The nanobody covered a patch of exposed aromatic and aliphatic side chains, bordered by charged residues, on a polymerase beta nucleotidyltransferase domain-containing protein from Candidatus Uhrbacteria. All structures and binding effects described here were estimated by computation, and only experiments could confirm them.

Target sequence: MKRDVILDSIRRLIQSELPEAEESYLFGSWAKGSAVPTSDIDIAVAGQCLLDEKKISSLRRLLETIPTLRKIDLIDLGRVDAAFREEILKHAKPL

Starting nanobody, numbered sequentially rather than by an antibody scheme: QVKLQESGGGLVQPGGSLRLSCASSVPISSFYAMGWYRQAPGKQRELVAGIFSVGITIYADSVKGRFTISRDDAKNTVFLQMNSLTTEDTAVYYCNAARVEGGEVYHYWGQGTQVTVSS

The binder's CDR2 loop laid F52, I56 and I58 across target F27, I75, V80, F84 and I88. Nearby, Y32 of CDR1 and V100, V105 and H107 of CDR3 gathered around the target loop running from R79 to D81. This design was the first reference, and any mutant that beat the reference took its place.

The first mutant, I58→S in CDR2, had far weaker predicted binding. Isoleucine had rested against target F27, F84, E87 and I88, whereas the serine version could not be placed reliably. A small, polar side chain probably left this largely hydrophobic site unfilled.

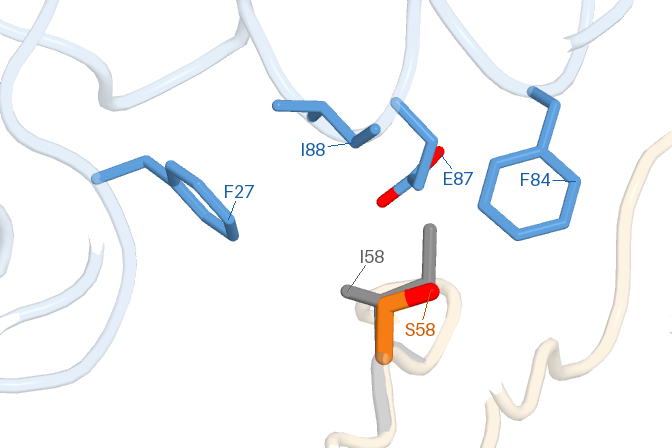
I58→S overlaid on the reference pose, with the old side chain in gray, the new one in orange, and target F27, F84, E87 and I88 in blue. These views use one predicted model apiece and draw its polar contacts as dashes; the text follows the consensus of the predictions, so the two can differ.

Combining Y32→F, I56→T and V105→G put the next mutant far behind in the prediction. Y32 had touched target I75, R79 and V80 and hydrogen-bonded to the D76 backbone, while I56 had met target F27 and D73, and V105 target L50 and R79. Each mutation removed a hydroxyl or some nonpolar surface, but their effects could not be separated, and the binding geometry was uncertain.

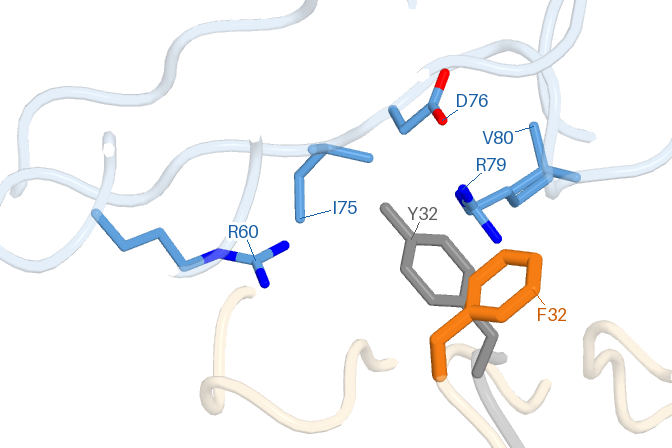
Y32→F beside target I75, D76, R79 and V80.

With G50→S in CDR2 and G103→Y in CDR3, predicted affinity fell sharply. The glycines had only grazed target F84 and L50, respectively. Adding side chains may have caused crowding or restricted the backbone, although no dependable structure emerged to show it.

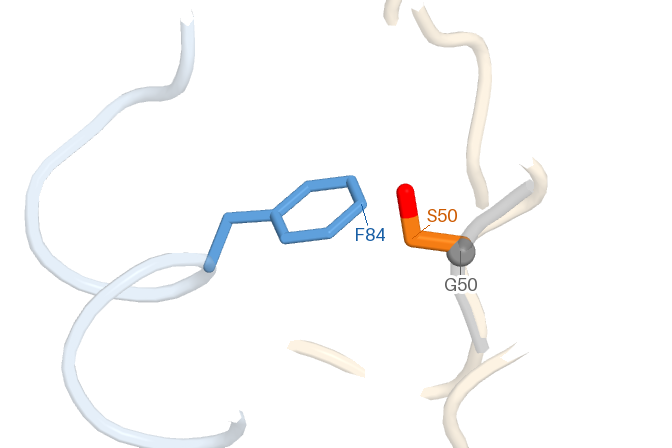
G50→S superimposed on the reference pose near target F84.

A mutant carrying F52→Y, Y59→G and V105→Q underperformed badly in silico. F52 had nestled among target I75, V80, F84 and I88, an oily setting where a hydroxyl could be costly to bury. The mutant also lost Y59, which had brushed target E87, and put a polar group where V105 had met target L50. Its placement was unresolved, and any of the three could have been responsible.

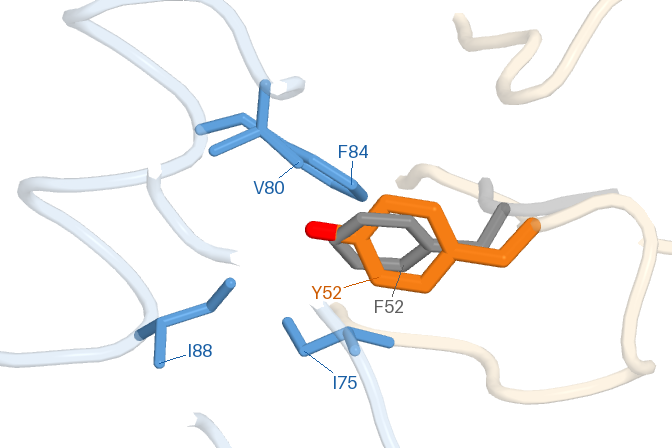
F52→Y among target I75, V80, F84 and I88.

The CDR2 mutations G50→L, I56→N and I58→N were together predicted to impair binding severely. Both isoleucines that had covered target F27 became polar amides, while leucine added bulk near target F84. Poorer hydrophobic coverage and crowding were plausible causes, though the modelled complex was too uncertain to confirm either.

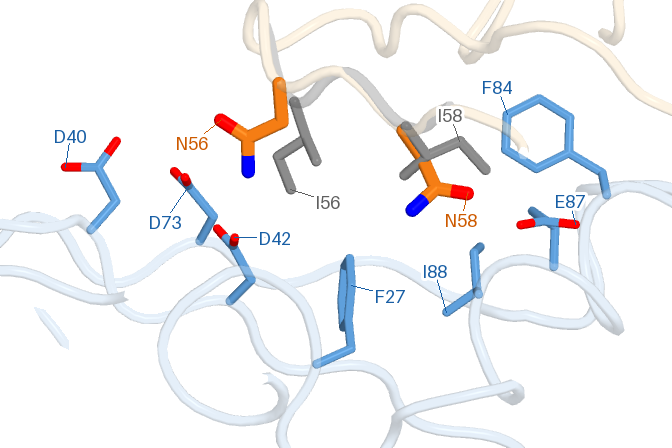
I58→N and I56→N on the reference pose, with target residues including F27, D73, F84 and I88.

Next came M34→V, I56→Y and A98→T, and predicted binding was weaker. M34 in CDR1 and A98 in CDR3 had made only glancing contact with target F84 and R79, respectively. Tyrosine may have been too large for the space beside target F27 and D73, or the other mutations may have shifted the loops. No trustworthy arrangement was available to decide.

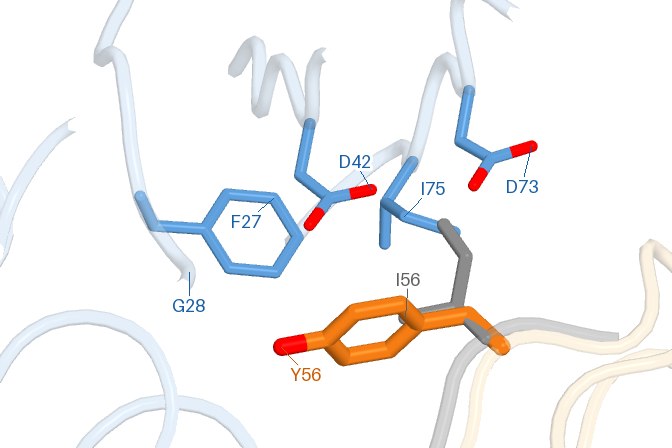
I56→Y near target F27, D42, D73 and I75.

On its own, I58→M came out far behind the reference in the prediction. Methionine kept hydrophobic character at the position facing target F27, F84 and I88, yet the binder found no well-defined placement. Taken with the serine result, this suggested that the site needed isoleucine's branched shape as well as its greasiness.

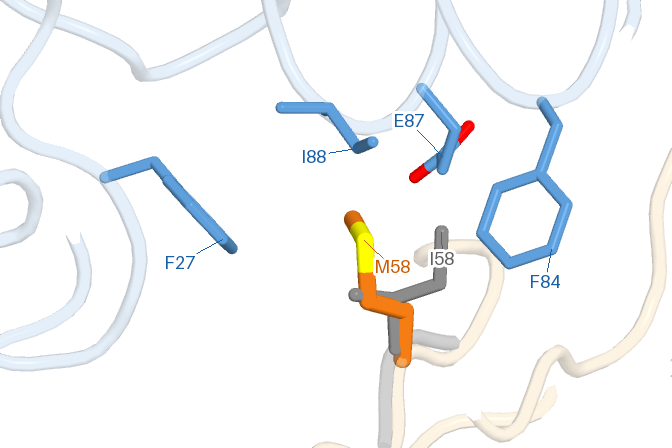
I58→M facing target F27, F84, E87 and I88.

The CDR3 mutation V100→S raised predicted affinity. Valine had simply leaned on target R79, whereas serine formed hydrogen bonds with both R79 and E53. A hydroxyl can donate and accept such bonds, which likely suited this charged border. The S100 mutant became the reference.

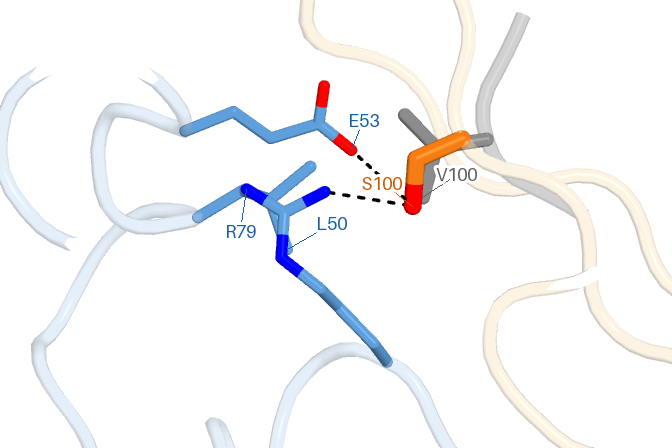
V100→S with target L50, E53 and R79.

On that background, Y32→N with H107→V made predicted binding much weaker. Y32 had lain against target I75, D76 and R79, and H107 against target V80 and D81. Both rings gave way to shorter side chains, and asparagine may not have reached the D76 backbone, but the new contacts could not be established.

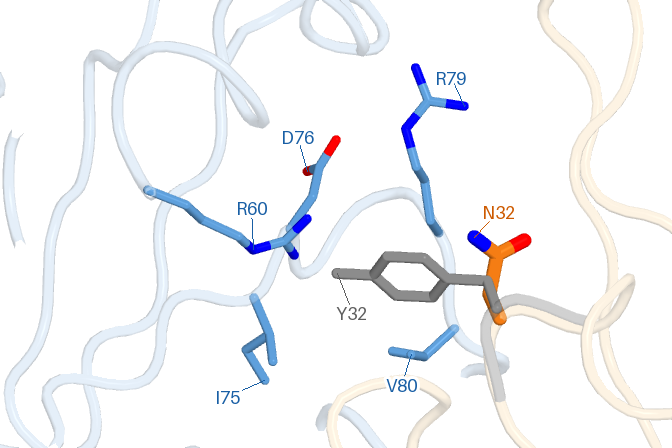
Y32→N alongside target I75, D76, R79 and V80.

G50→A alone caused a steep fall in predicted affinity. Glycine's faint contact with target F84 hardly explained this, yet one added methyl group left the complex without a credible geometry. Since the serine and leucine mutants had also lost, the position probably required glycine's small size or backbone freedom.

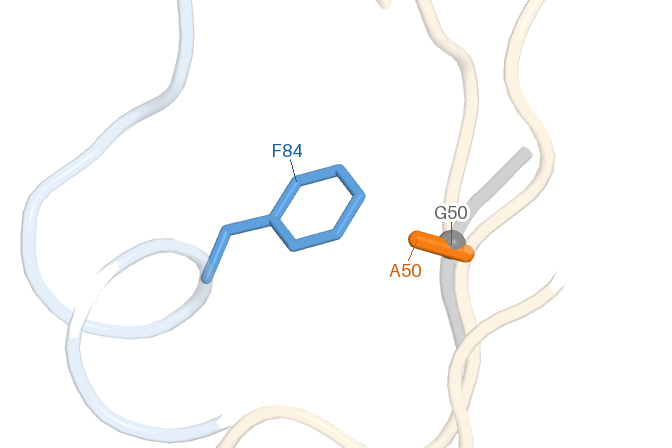
G50→A next to target F84.

The Y32→K mutant underperformed by a wide margin in silico. A flexible cation replaced the ring lying against target R79 and the hydroxyl suited to bonding with the D76 backbone. Losing those interactions was a likely cause, although lysine's own position remained uncertain.

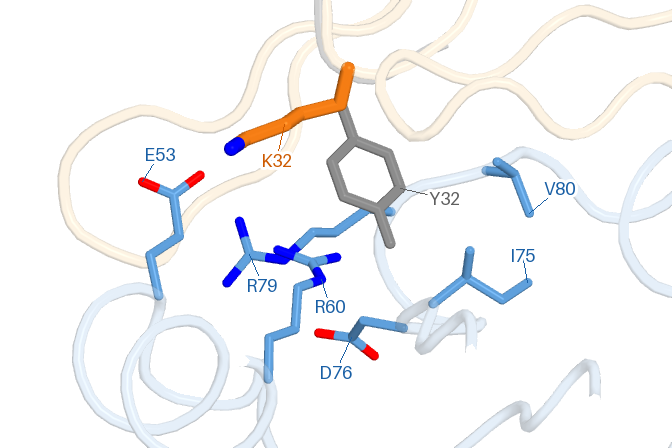
Y32→K laid onto the reference pose amid target E53, R60, D76 and R79.

Paired in CDR3, G102→R and G103→E outperformed the reference in silico. G102 had lacked a steady partner, but arginine formed a salt bridge with target D52 and lay against K54 despite their like charges. Binder R102 and E101 also gained backbone hydrogen bonds with target R79, while E103, like the glycine before it, only skimmed target L50. Elsewhere, binder Y37 lost its hydrogen bond to target D81, and binder D61 its salt bridge to target K90. The contacts pointed toward arginine, but neither mutation was tested alone, and both entered the reference.

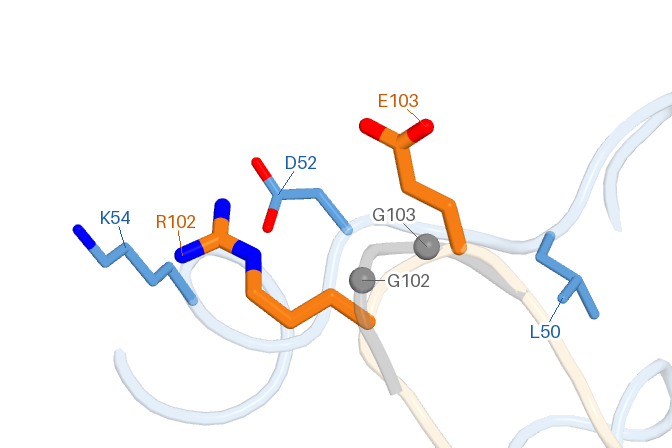
G102→R and G103→E with target L50, D52 and K54.

Reversing the neighbouring charge with E101→R was predicted to impair binding. The backbone hydrogen bond from this position to target R79 disappeared, and arginine found no lasting partner. Binder Y37 and D61 regained their polar links and V54 gained a backbone hydrogen bond with target K71, though Y37 lost contact with target A83. These gains apparently did not offset the losses, and E101 stayed.

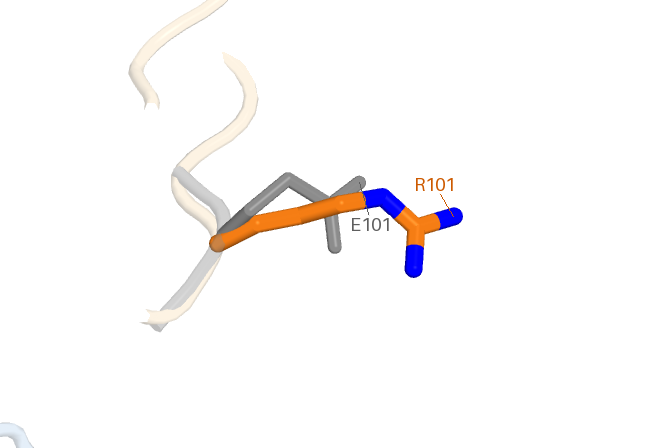
E101→R, with no target residue close enough to be drawn.

F31→L, I51→F and R99→L, one in each CDR, together came out ahead in the prediction. Their own contacts did not explain why: positions 31 and 99 had no consistent partner before or after, and position 51 still only grazed target F84. Elsewhere, framework R45 gained a salt bridge with target D81, and binder V54 a backbone hydrogen bond with target K71, suggesting a subtle change in how the binder sat. All three mutations were carried forward.

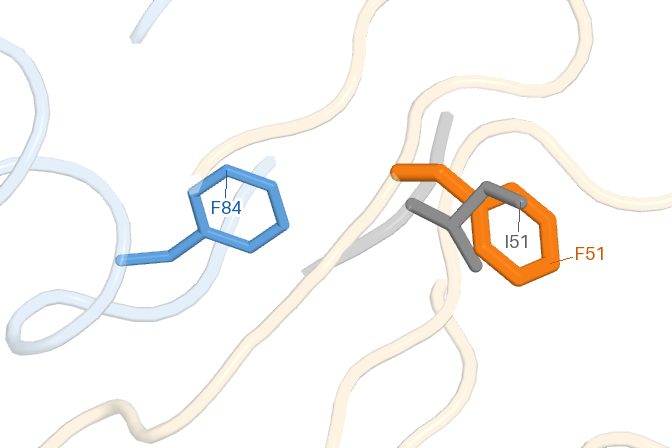
I51→F near target F84.

Predicted affinity dropped greatly with I58→T and V105→L. Threonine kept a branch but was smaller and more polar than the isoleucine facing target F27, F84 and I88, while leucine enlarged the side chain beside target L50 and R79. The result echoed earlier changes at position 58, but the complex was poorly defined and leucine could have contributed.

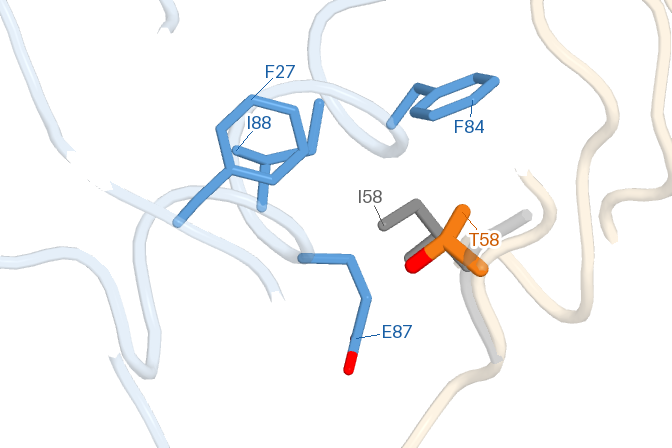
I58→T overlaid on the reference pose with target F27, F84, E87 and I88.

Y32→E gave weaker predicted binding. Glutamate still touched target R79, but lost the V80 contact and the hydrogen bond to the D76 backbone, and sat near the like-charged target E53. The salt bridge from binder R45 to target D81 also vanished. Because lysine had underperformed too, the loss of tyrosine's fit seemed a better explanation than charge alone.

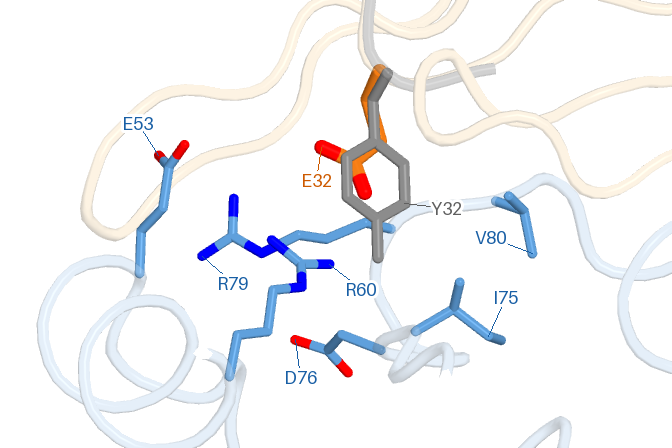
Y32→E amid target E53, D76, R79 and V80.

The best design therefore carried F31→L, I51→F, R99→L, V100→S, G102→R and G103→E. Its predicted binding was far stronger than that of the starting nanobody, and its interface was modelled with confidence.

Final sequence: QVKLQESGGGLVQPGGSLRLSCASSVPISSLYAMGWYRQAPGKQRELVAGFFSVGITIYADSVKGRFTISRDDAKNTVFLQMNSLTTEDTAVYYCNAALSEREEVYHYWGQGTQVTVSS

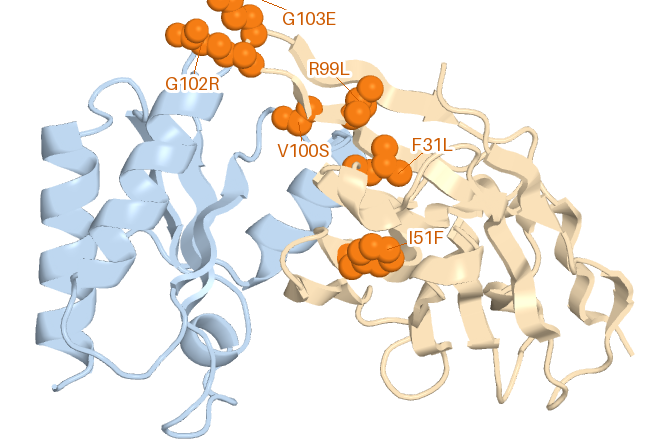
The final complex, with the target in pale blue, the binder in pale orange and the mutated side chains as orange spheres.

Overall, the predictions favored a preserved hydrophobic centre with added polar contacts at its edge. In the centre, binder F52, I56 and I58 supplied aromatic and branched side chains to the surface around target F27, F84 and I88, with glycine at position 50 and tyrosine at 32 alongside. Single mutations supported keeping I58, G50 and Y32, whereas the case for F52, I56, V105 and H107 rested on contacts and combined mutants. At the edge, the preferred CDR3 had a small hydroxyl at 100 for target R79, retained E101, and carried R102 with E103, the arginine reaching target D52. L31, F51 and L99 were favored as a group. The changes to avoid, by these predictions, were any side chain at 50, a polar or unbranched residue at 58, a charge at 32, and arginine at 101.